# Designing a minibinder for a MEDS domain-containing protein

Our target is a MEDS domain-containing protein from Thermococcaceae, possibly just one domain of it. The binding site is mostly helical and mixes hydrophobic, polar and charged side chains.

Target sequence: MRLREFLESLNEGMILIEYQPSDHPERAFLEILTFFKEKGVTPVVVDIKDSLQVFVQQLKLQGFKIKVDDLKVIKEGGRATVGELLGKIDEFEDFTHHIGKYWEVYKKISSEERKTLIILGLHKFLNQIKPDITKIEAYFEVIGRRHLQESGRVAFLFLNIGASSKYFRKGLEEIADCVLRVDKYQNVLVR

Starting binder, 64 residues: MSKFQVLKELIKKSKNFEELKEAVKKFLDALKDNEDYTEEEKKDTTIFFNNYLELYEKFIKAEQ

In silico complex, binder last:
Amino acid sequence: MRLREFLESLNEGMILIEYQPSDHPERAFLEILTFFKEKGVTPVVVDIKDSLQVFVQQLKLQGFKIKVDDLKVIKEGGRATVGELLGKIDEFEDFTHHIGKYWEVYKKISSEERKTLIILGLHKFLNQIKPDITKIEAYFEVIGRRHLQESGRVAFLFLNIGASSKYFRKGLEEIADCVLRVDKYQNVLVR
Amino acid sequence: MSKFQVLKELIKKSKNFEELKEAVKKFLDALKDNEDYTEEEKKDTTIFFNNYLELYEKFIKAEQ
């Protein structure tokens, strides 16, 4: 199946995109952006620890054109701002604190702007927190349930499986509505 | 039935957070004597539901 065919059938849900660098996930990111922009929707990108800049630089090195000035971004840590900054989360001590800060930023974004969410750098999120591992599954269930209670919303969670603990990966796989691997040619393996 | 599916069903049957808390309590009380679960699974499931309620309560309060 082509990634675009998957996207055409998608109405709502939490989509986990698992990758290794050799899959060239930046190309899947570009295709998702292009697909939604053609529908008049600009996704909101949650950029953890400059992960968006990495994808943009990789795309440019590969000769792809990506327009970044109109990207809507929620920034979590890092130094490089790409696109239009909608909000910033610089510090949090644990999952409970992060939930409060995330919601304070997220609630300021109109429902139209937040219909489509792309989260980059999830593996770096754990490196920033010293989490109680027993809370990871519940944390993502709370976030997923709250986001998906509004009909017609879709979230793409990009996870570098080469840089993630098996425990974290399994927890996300359990709560996602779809788990995908997308190769460098944008062919999809649905799990 | 996984703990995630149980949670999904309890959420569907609950009109608000207080009803969800009560439904979770009833489920966890019944879980103590449920022979289909190992002792490790009972502990893991109990921790999961208690963590969910704690985090979701914080989320609701942050909305205000």
């Amino acid at each position: 199946m082509r990634l675009r065919e998957f996207l055409e059938s998608l109405n709502e849900g939490m989509i986990l995109i698992e990758y290794q660098p050799s899959d060239h996930p930046e190309r899947a990111f570009l295709e998702i952006l292009t697909f939604f922009k053609e529908k008049g929707v600009t996704p909101v990108v949650v950029d953890i620890k400059d992960s968006l800049q990495v994808f943009v630089q990789q795309l440019k090195l590969q000769g792809f054109k990506i327009k970044v000035d109109d990207l809507k971004v929620i920034k979590e840590g890092g130094r490089a701002t790409v696109g239009e900054l909608l909000g910033k989360i610089d510090e949090f001590e644990d999952f409970t604190h992060h939930i409060g800060k995330y919601w304070e930023v997220y609630k300021k974004i109109s429902s139209e702007e937040r219909k489509t969410l792309i989260i980059l750098g999830l593996h770096k999120f754990l490196n920033q927190i010293k989490p109680d591992i027993t809370k990871i599954e519940a944390y993502f269930e709370v976030i997923g349930r709250r986001h998906l209670q509004e009909s017609g919303r879709v979230a793409f969670l990009f996870l570098n499986i080469g840089a993630s603990s098996k425990y974290f990966r399994k927890g996300l796989e359990e709560i996602a509505d779809c788990v995908l691997r997308v190769d460098k040619y944008q062919n999809v393996l649905v799990r | 039935m996984s703990k995630f599916q149980v949670l999904k069903e309890l959420i569907k049957k609950s009109k608000n957070f207080e009803e969800l808390k009560e439904a979770v309590k009833k489920f966890l009380d019944a879980l103590k004597d449920n022979e289909d679960y190992t002792e490790e699974e009972k502990k893991d499931t109990t921790i999961f539901f208690n963590n969910y309620l704690e985090l979701y309560e914080k989320f609701i309060k942050a909305e205000q």

All structures here, and all effects on binding, come from computation rather than measurement. Each trial mutates the baseline, meaning the best design so far, and is compared with it. Target residues are always identified as such; all others belong to the binder.

## Trial 1

Q: If we make F48->R + F59->E, do we lose affinity?

A: Yes, predicted affinity falls. On helix 3, F48 rests against target E137 and A138, and F59 against target I99, W103, V142 and R146. Trading both rings for charges probably sacrifices hydrophobic contact, though the variant cannot be placed reliably.

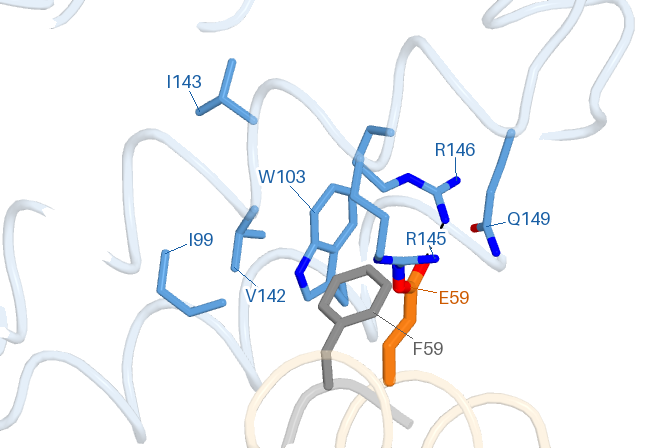
F59->E, with the old side chain gray, the new one orange, and target residues including I99, W103, V142 and R146 blue. These views use one predicted model apiece and draw its polar contacts as dashes; the text follows the consensus of the predictions, so the two can differ.

## Trial 2

Q: Is N51->D + L55->S a favourable change for binding?

A: No, it is predicted to be unfavourable. On helix 3, N51 hydrogen-bonds to target T134, including its backbone, while L55 covers target T96, I99, A138 and Y139. The new contacts are uncertain, but aspartate lacks the amide donor and serine lacks leucine's bulk, and either could matter.

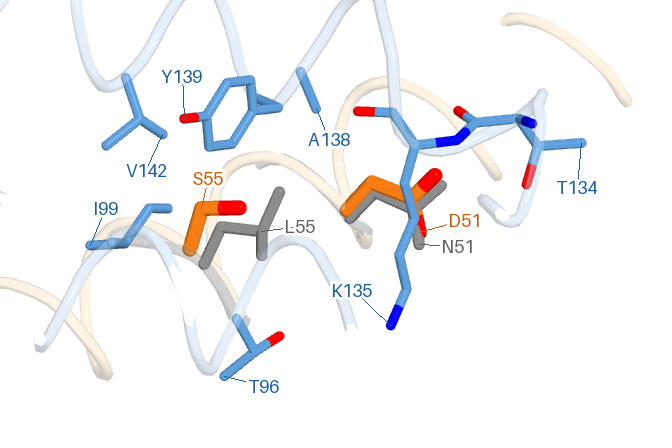
N51->D + L55->S overlaid on the earlier pose, near target I99, T134, K135 and Y139.

## Trial 3

Q: Does E63->N strengthen or weaken the complex?

A: It weakens the modelled complex. E63, at the end of helix 3, touches target W103 and forms a salt bridge with target R146. Shorter, neutral asparagine cannot keep that bridge, which may be why no clear binding mode emerges.

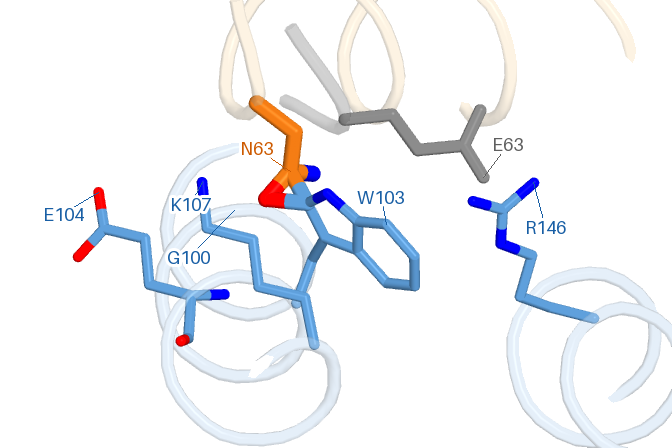
E63->N beside target W103, K107 and R146.

## Trial 4

Q: Would I11->D hurt how this binder sticks to the target?

A: No, we expect no real effect, and the baseline stays. On helix 1, I11 leans on target R145. Aspartate keeps that contact and adds a salt bridge, and Y52 also reaches this arginine. The cost of stripping water from the charges may cancel the gain.

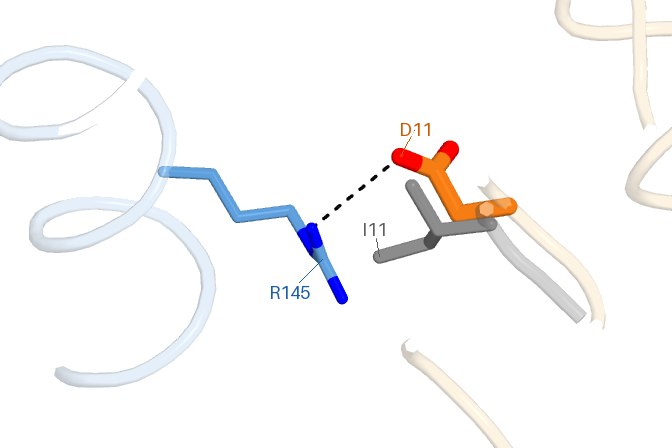
I11->D beside target R145.

## Trial 5

Q: Is the Y56->F variant an improvement over the baseline?

A: No, it is a predicted step backward. Y56, on helix 3, touches target V142. Only a hydroxyl is removed, yet the binder's placement becomes uncertain. The contacts do not explain why.

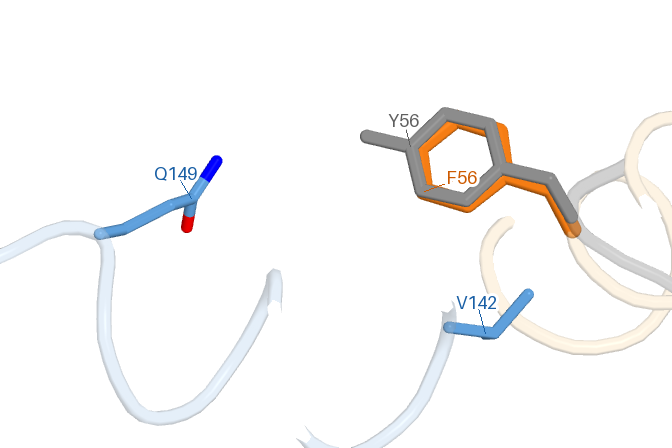
Y56->F near target V142 and Q149.

## Trial 6

Q: If we make F4->W + E54->M, do we lose affinity?

A: Yes, computed affinity drops. F4 on helix 1 nestles against target E137, E174 and I175, and E54 on helix 3 pairs with target K135. Tryptophan may be too large, and methionine gives up the salt bridge, but we have no dependable structure to check.

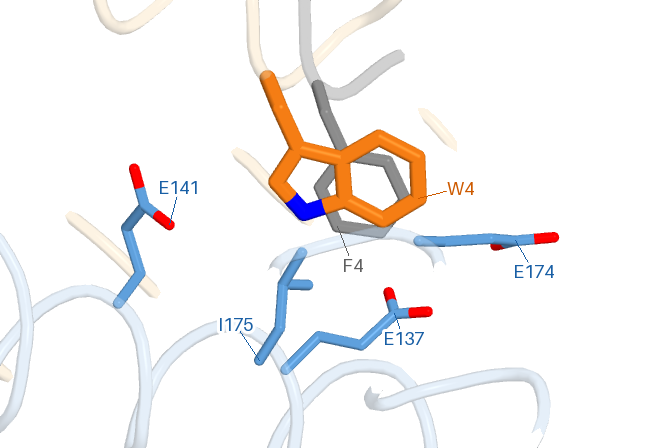
F4->W among target E137, E141, E174 and I175.

## Trial 7

Q: Could you say whether Y52->F + E54->K favours binding?

A: The prediction is unfavourable. Y52, on helix 3, lies against target E141 and V142 and now loses its hydroxyl. Reversing the charge at position 54 could repel target K135. The variant's geometry is unresolved, and either mutation may be responsible.

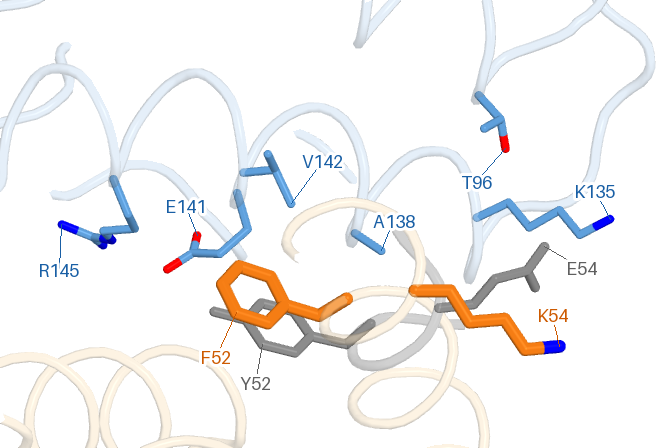
Y52->F + E54->K near target K135, E141 and V142.

## Trial 8

Q: Does K3->N + F59->L strengthen or weaken the complex?

A: It is predicted to weaken it. K3, on helix 1, makes a salt bridge to target E137 that asparagine cannot supply. Leucine stays hydrophobic but may cover less of the patch around target W103. No trustworthy placement emerges to test either idea.

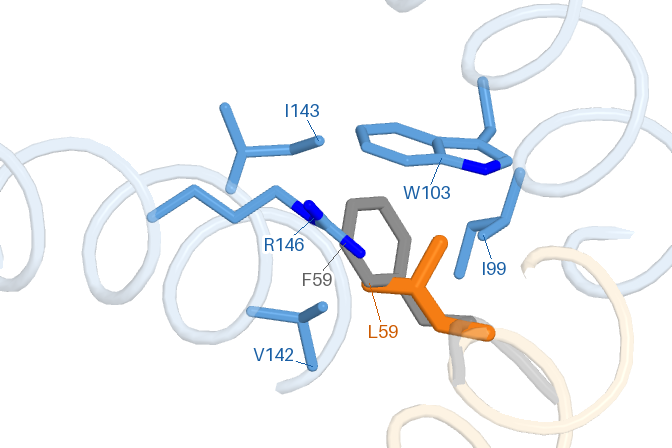
F59->L near target I99, W103, V142 and R146.

## Trial 9

Q: Would K8->V + F48->H hurt binding?

A: Yes, it is predicted to hurt. K8, on helix 1, lies against target R145, so valine removes a like-charge pairing. Any relief may be outweighed by lost reach, or by a smaller, more polar ring facing target E137 and A138. The new contacts remain unclear.

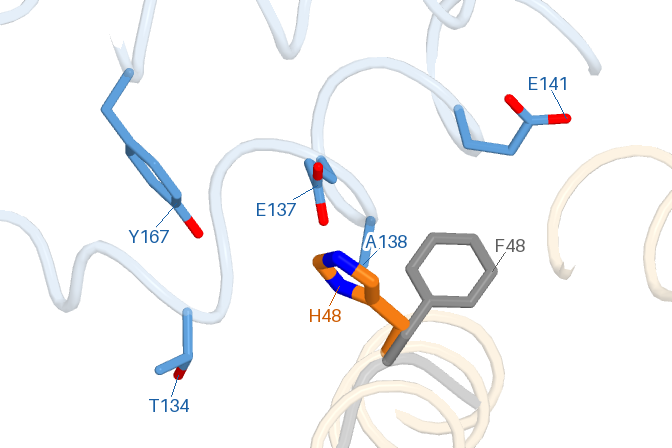
F48->H overlaid on the earlier pose, near target E137, A138 and E141.

## Trial 10

Q: Is K3->R + N51->W an improvement over the baseline?

A: No, modelled binding worsens. Arginine keeps the charge that pairs with target E137, whereas tryptophan puts a bulky ring where a small amide bonds to target T134. That makes position 51 the likelier culprit, though the mutations are not separated and the binding mode is uncertain.

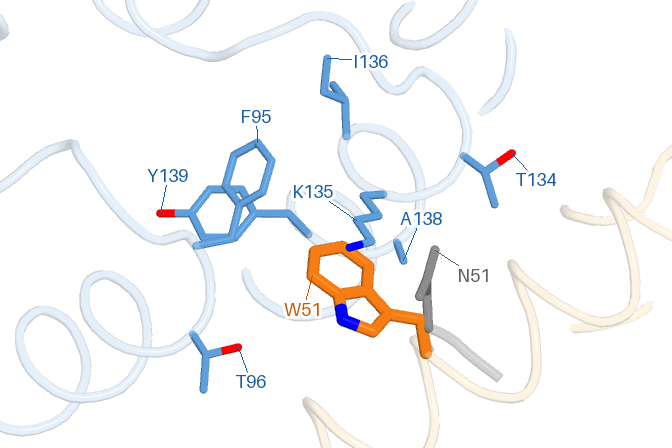
N51->W near target T134, K135 and A138.

## Trial 11

Q: If we make F48->W + L55->K, do we lose affinity?

A: Yes, affinity is expected to fall. The larger ring may crowd target E137 and A138, and lysine brings a charge to the hydrophobic surface around target I99 and Y139. Both are inferences, since the variant finds no convincing fit.

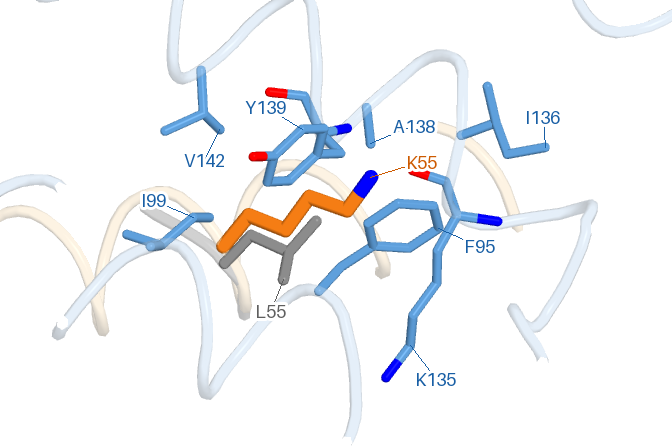
L55->K overlaid on the earlier pose, near target F95, I99, A138 and Y139.

## Trial 12

Q: Is K8->R a favourable change for binding?

A: Yes, the predicted gain is large, and this becomes the baseline. Like lysine, arginine sits against target R145, but it also forms a salt bridge with target E141, which L7 stops touching. Its longer reach and broad charged tip probably let it make that pairing.

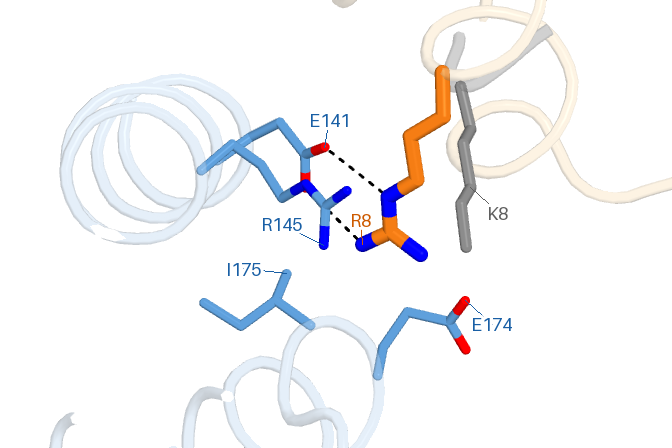
K8->R among target E141, R145, E174 and I175.

## Trial 13

Q: Does F4->M strengthen or weaken the complex?

A: It weakens the computed complex. Methionine still touches target E137 and I175 but trades target E174 for E141. Elsewhere, Y56 gains contact with target R146 and N51 loses it with target K135. A flat, rigid ring may fill this spot better than a flexible chain.

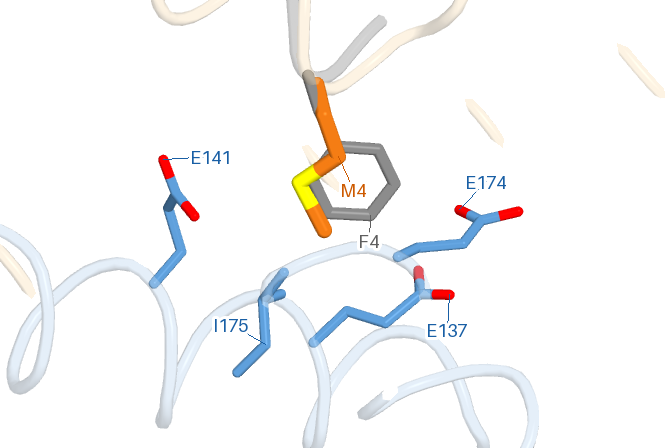
F4->M among target E137, E141, E174 and I175.

## Trial 14

Q: Would I11->D + K58->A hurt how the binder sticks?

A: No, it is predicted to help, and we carry both forward. In this baseline I11 has no consistent partner, whereas D11 forms salt bridges with target R145 and R146. On helix 3, alanine retains lysine's contact with target T96. R8 also gains a hydrogen bond to the backbone of target E174.

The new bridges are a tempting explanation, but I11->D alone is neutral on the starting design, so we cannot assign the credit.

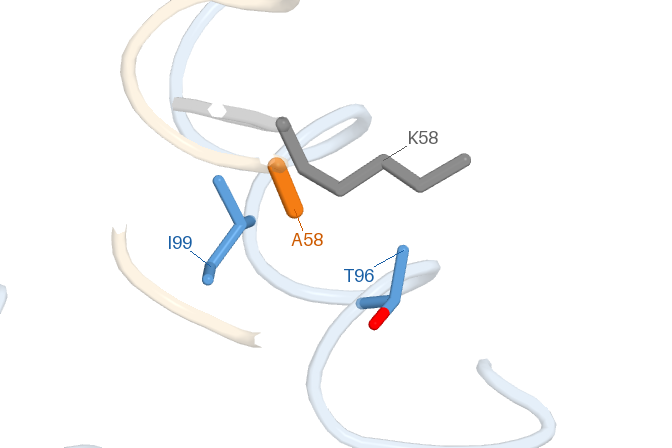
K58->A beside target T96 and I99.

## Trial 15

Q: Is the R8->K variant an improvement over the baseline?

A: No, it is a computed step backward. Lysine still touches target R145 but loses the salt bridge to target E141 and the backbone hydrogen bond to target E174. Gains elsewhere, including a hydrogen bond from E54 to target T96, apparently do not compensate. This reversal supports our reading of trial 12.

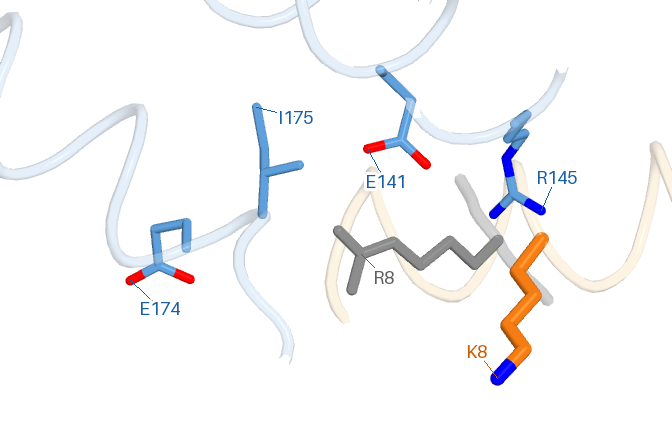
R8->K among target E141, R145, E174 and I175.

## Trial 16

Q: If we make A58->Y, do we lose affinity?

A: No, predicted affinity is about the same, and the baseline keeps alanine. Either side chain touches target T96. R8 gains a hydrogen bond to the backbone of target I175 while F59 loses contact with target I99, changes that may offset each other.

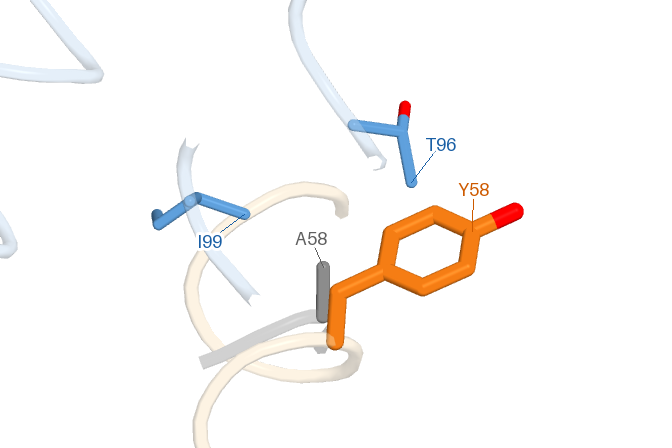
A58->Y beside target T96 and I99.

## Trial 17

Q: Could you say whether I47->S + L55->Y favours binding?

A: Yes, the prediction is favourable, and both join the baseline. On helix 3, I47 only grazes target T134, whereas serine hydrogen-bonds to it. Y55 keeps leucine's contacts with target F95, I99, A138 and Y139 and adds target K135 and V142.

Elsewhere, E54 swaps its salt bridge with target K135 for a hydrogen bond to target T96, the A62 backbone bonds to target W103, and R8 loses its bond to target E174. Better polar pairing, broader coverage or both could explain the gain.

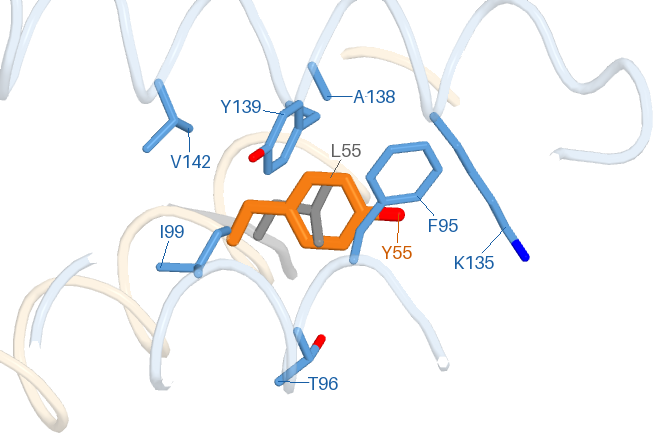
L55->Y among target F95, I99, K135, A138, Y139 and V142.

## Trial 18

Q: Does A58->Y strengthen or weaken the complex on this baseline?

A: It strengthens the modelled complex, and we keep it. Alanine touches target T96 and I99, yet tyrosine merely brushes target T96, so direct contact does not explain the result.

Hydrogen bonds appear from R8 to the backbone of target E174, D44 to target Y167, and Y55 to target T96, while E54, Y55 and F59 give up some contacts. Perhaps the whole interface settles differently. The same mutation is neutral in trial 16, so its predicted value depends on the surrounding sequence.

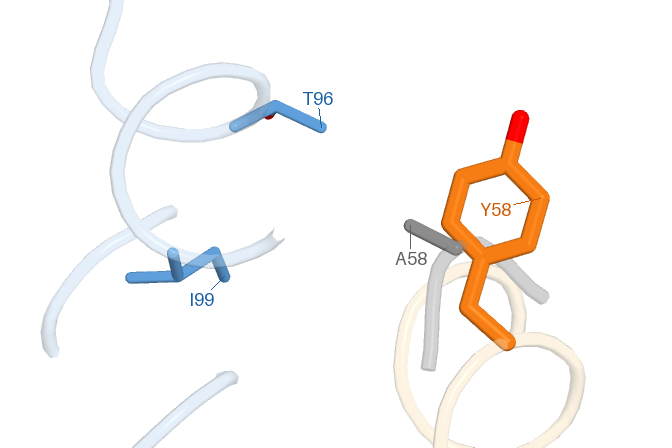
A58->Y beside target T96 and I99.

## What does this target want from a binder?

The best design carries K8->R + I11->D + I47->S + L55->Y + K58->Y. It is predicted to bind far better than the start, with a confidently modelled interface.

Final sequence: MSKFQVLRELDKKSKNFEELKEAVKKFLDALKDNEDYTEEEKKDTTSFFNNYLEYYEYFIKAEQ

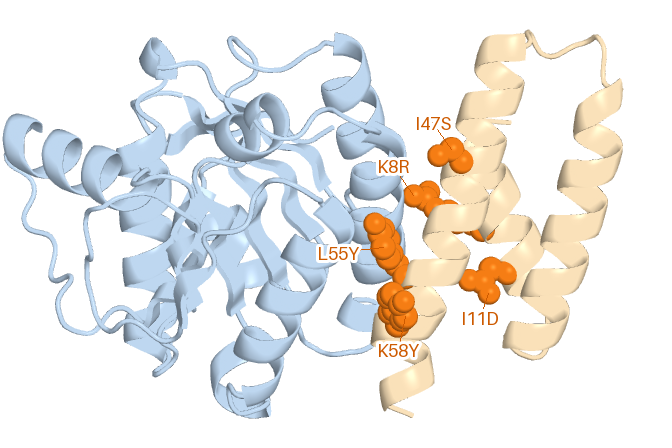
The final complex, with the target pale blue, the binder pale orange, and side chains that differ from the start as orange spheres.

On helix 1, the predictions favour arginine at position 8, reaching target E141 and the backbone of target E174. This is our clearest lesson, tested in both directions. They also prefer phenylalanine to methionine at position 4, against target E137, E174 and I175. Complementary charges flank these residues: K3 pairs with target E137, and D11 with target R146.

On helix 3, the favoured design presents an aromatic face. F48 and Y52 cover the stretch around target A138 and E141, while Y55 and F59 cover target F95, I99, W103 and Y139. Small polar S47 and N51 hydrogen-bond to target T134. The predictions also favour keeping tyrosine at 56 and glutamate at 63, which ends up paired with target K107. Tyrosine at 58 helps only once S47 and Y55 are present.

The predictions discourage charged or small polar residues at 48, 55 and 59, and acidic or bulky ones at 51, although those warnings all come from paired mutations. Finally, avoid assuming that similar side chains are interchangeable: both Y56->F and R8->K lower predicted binding.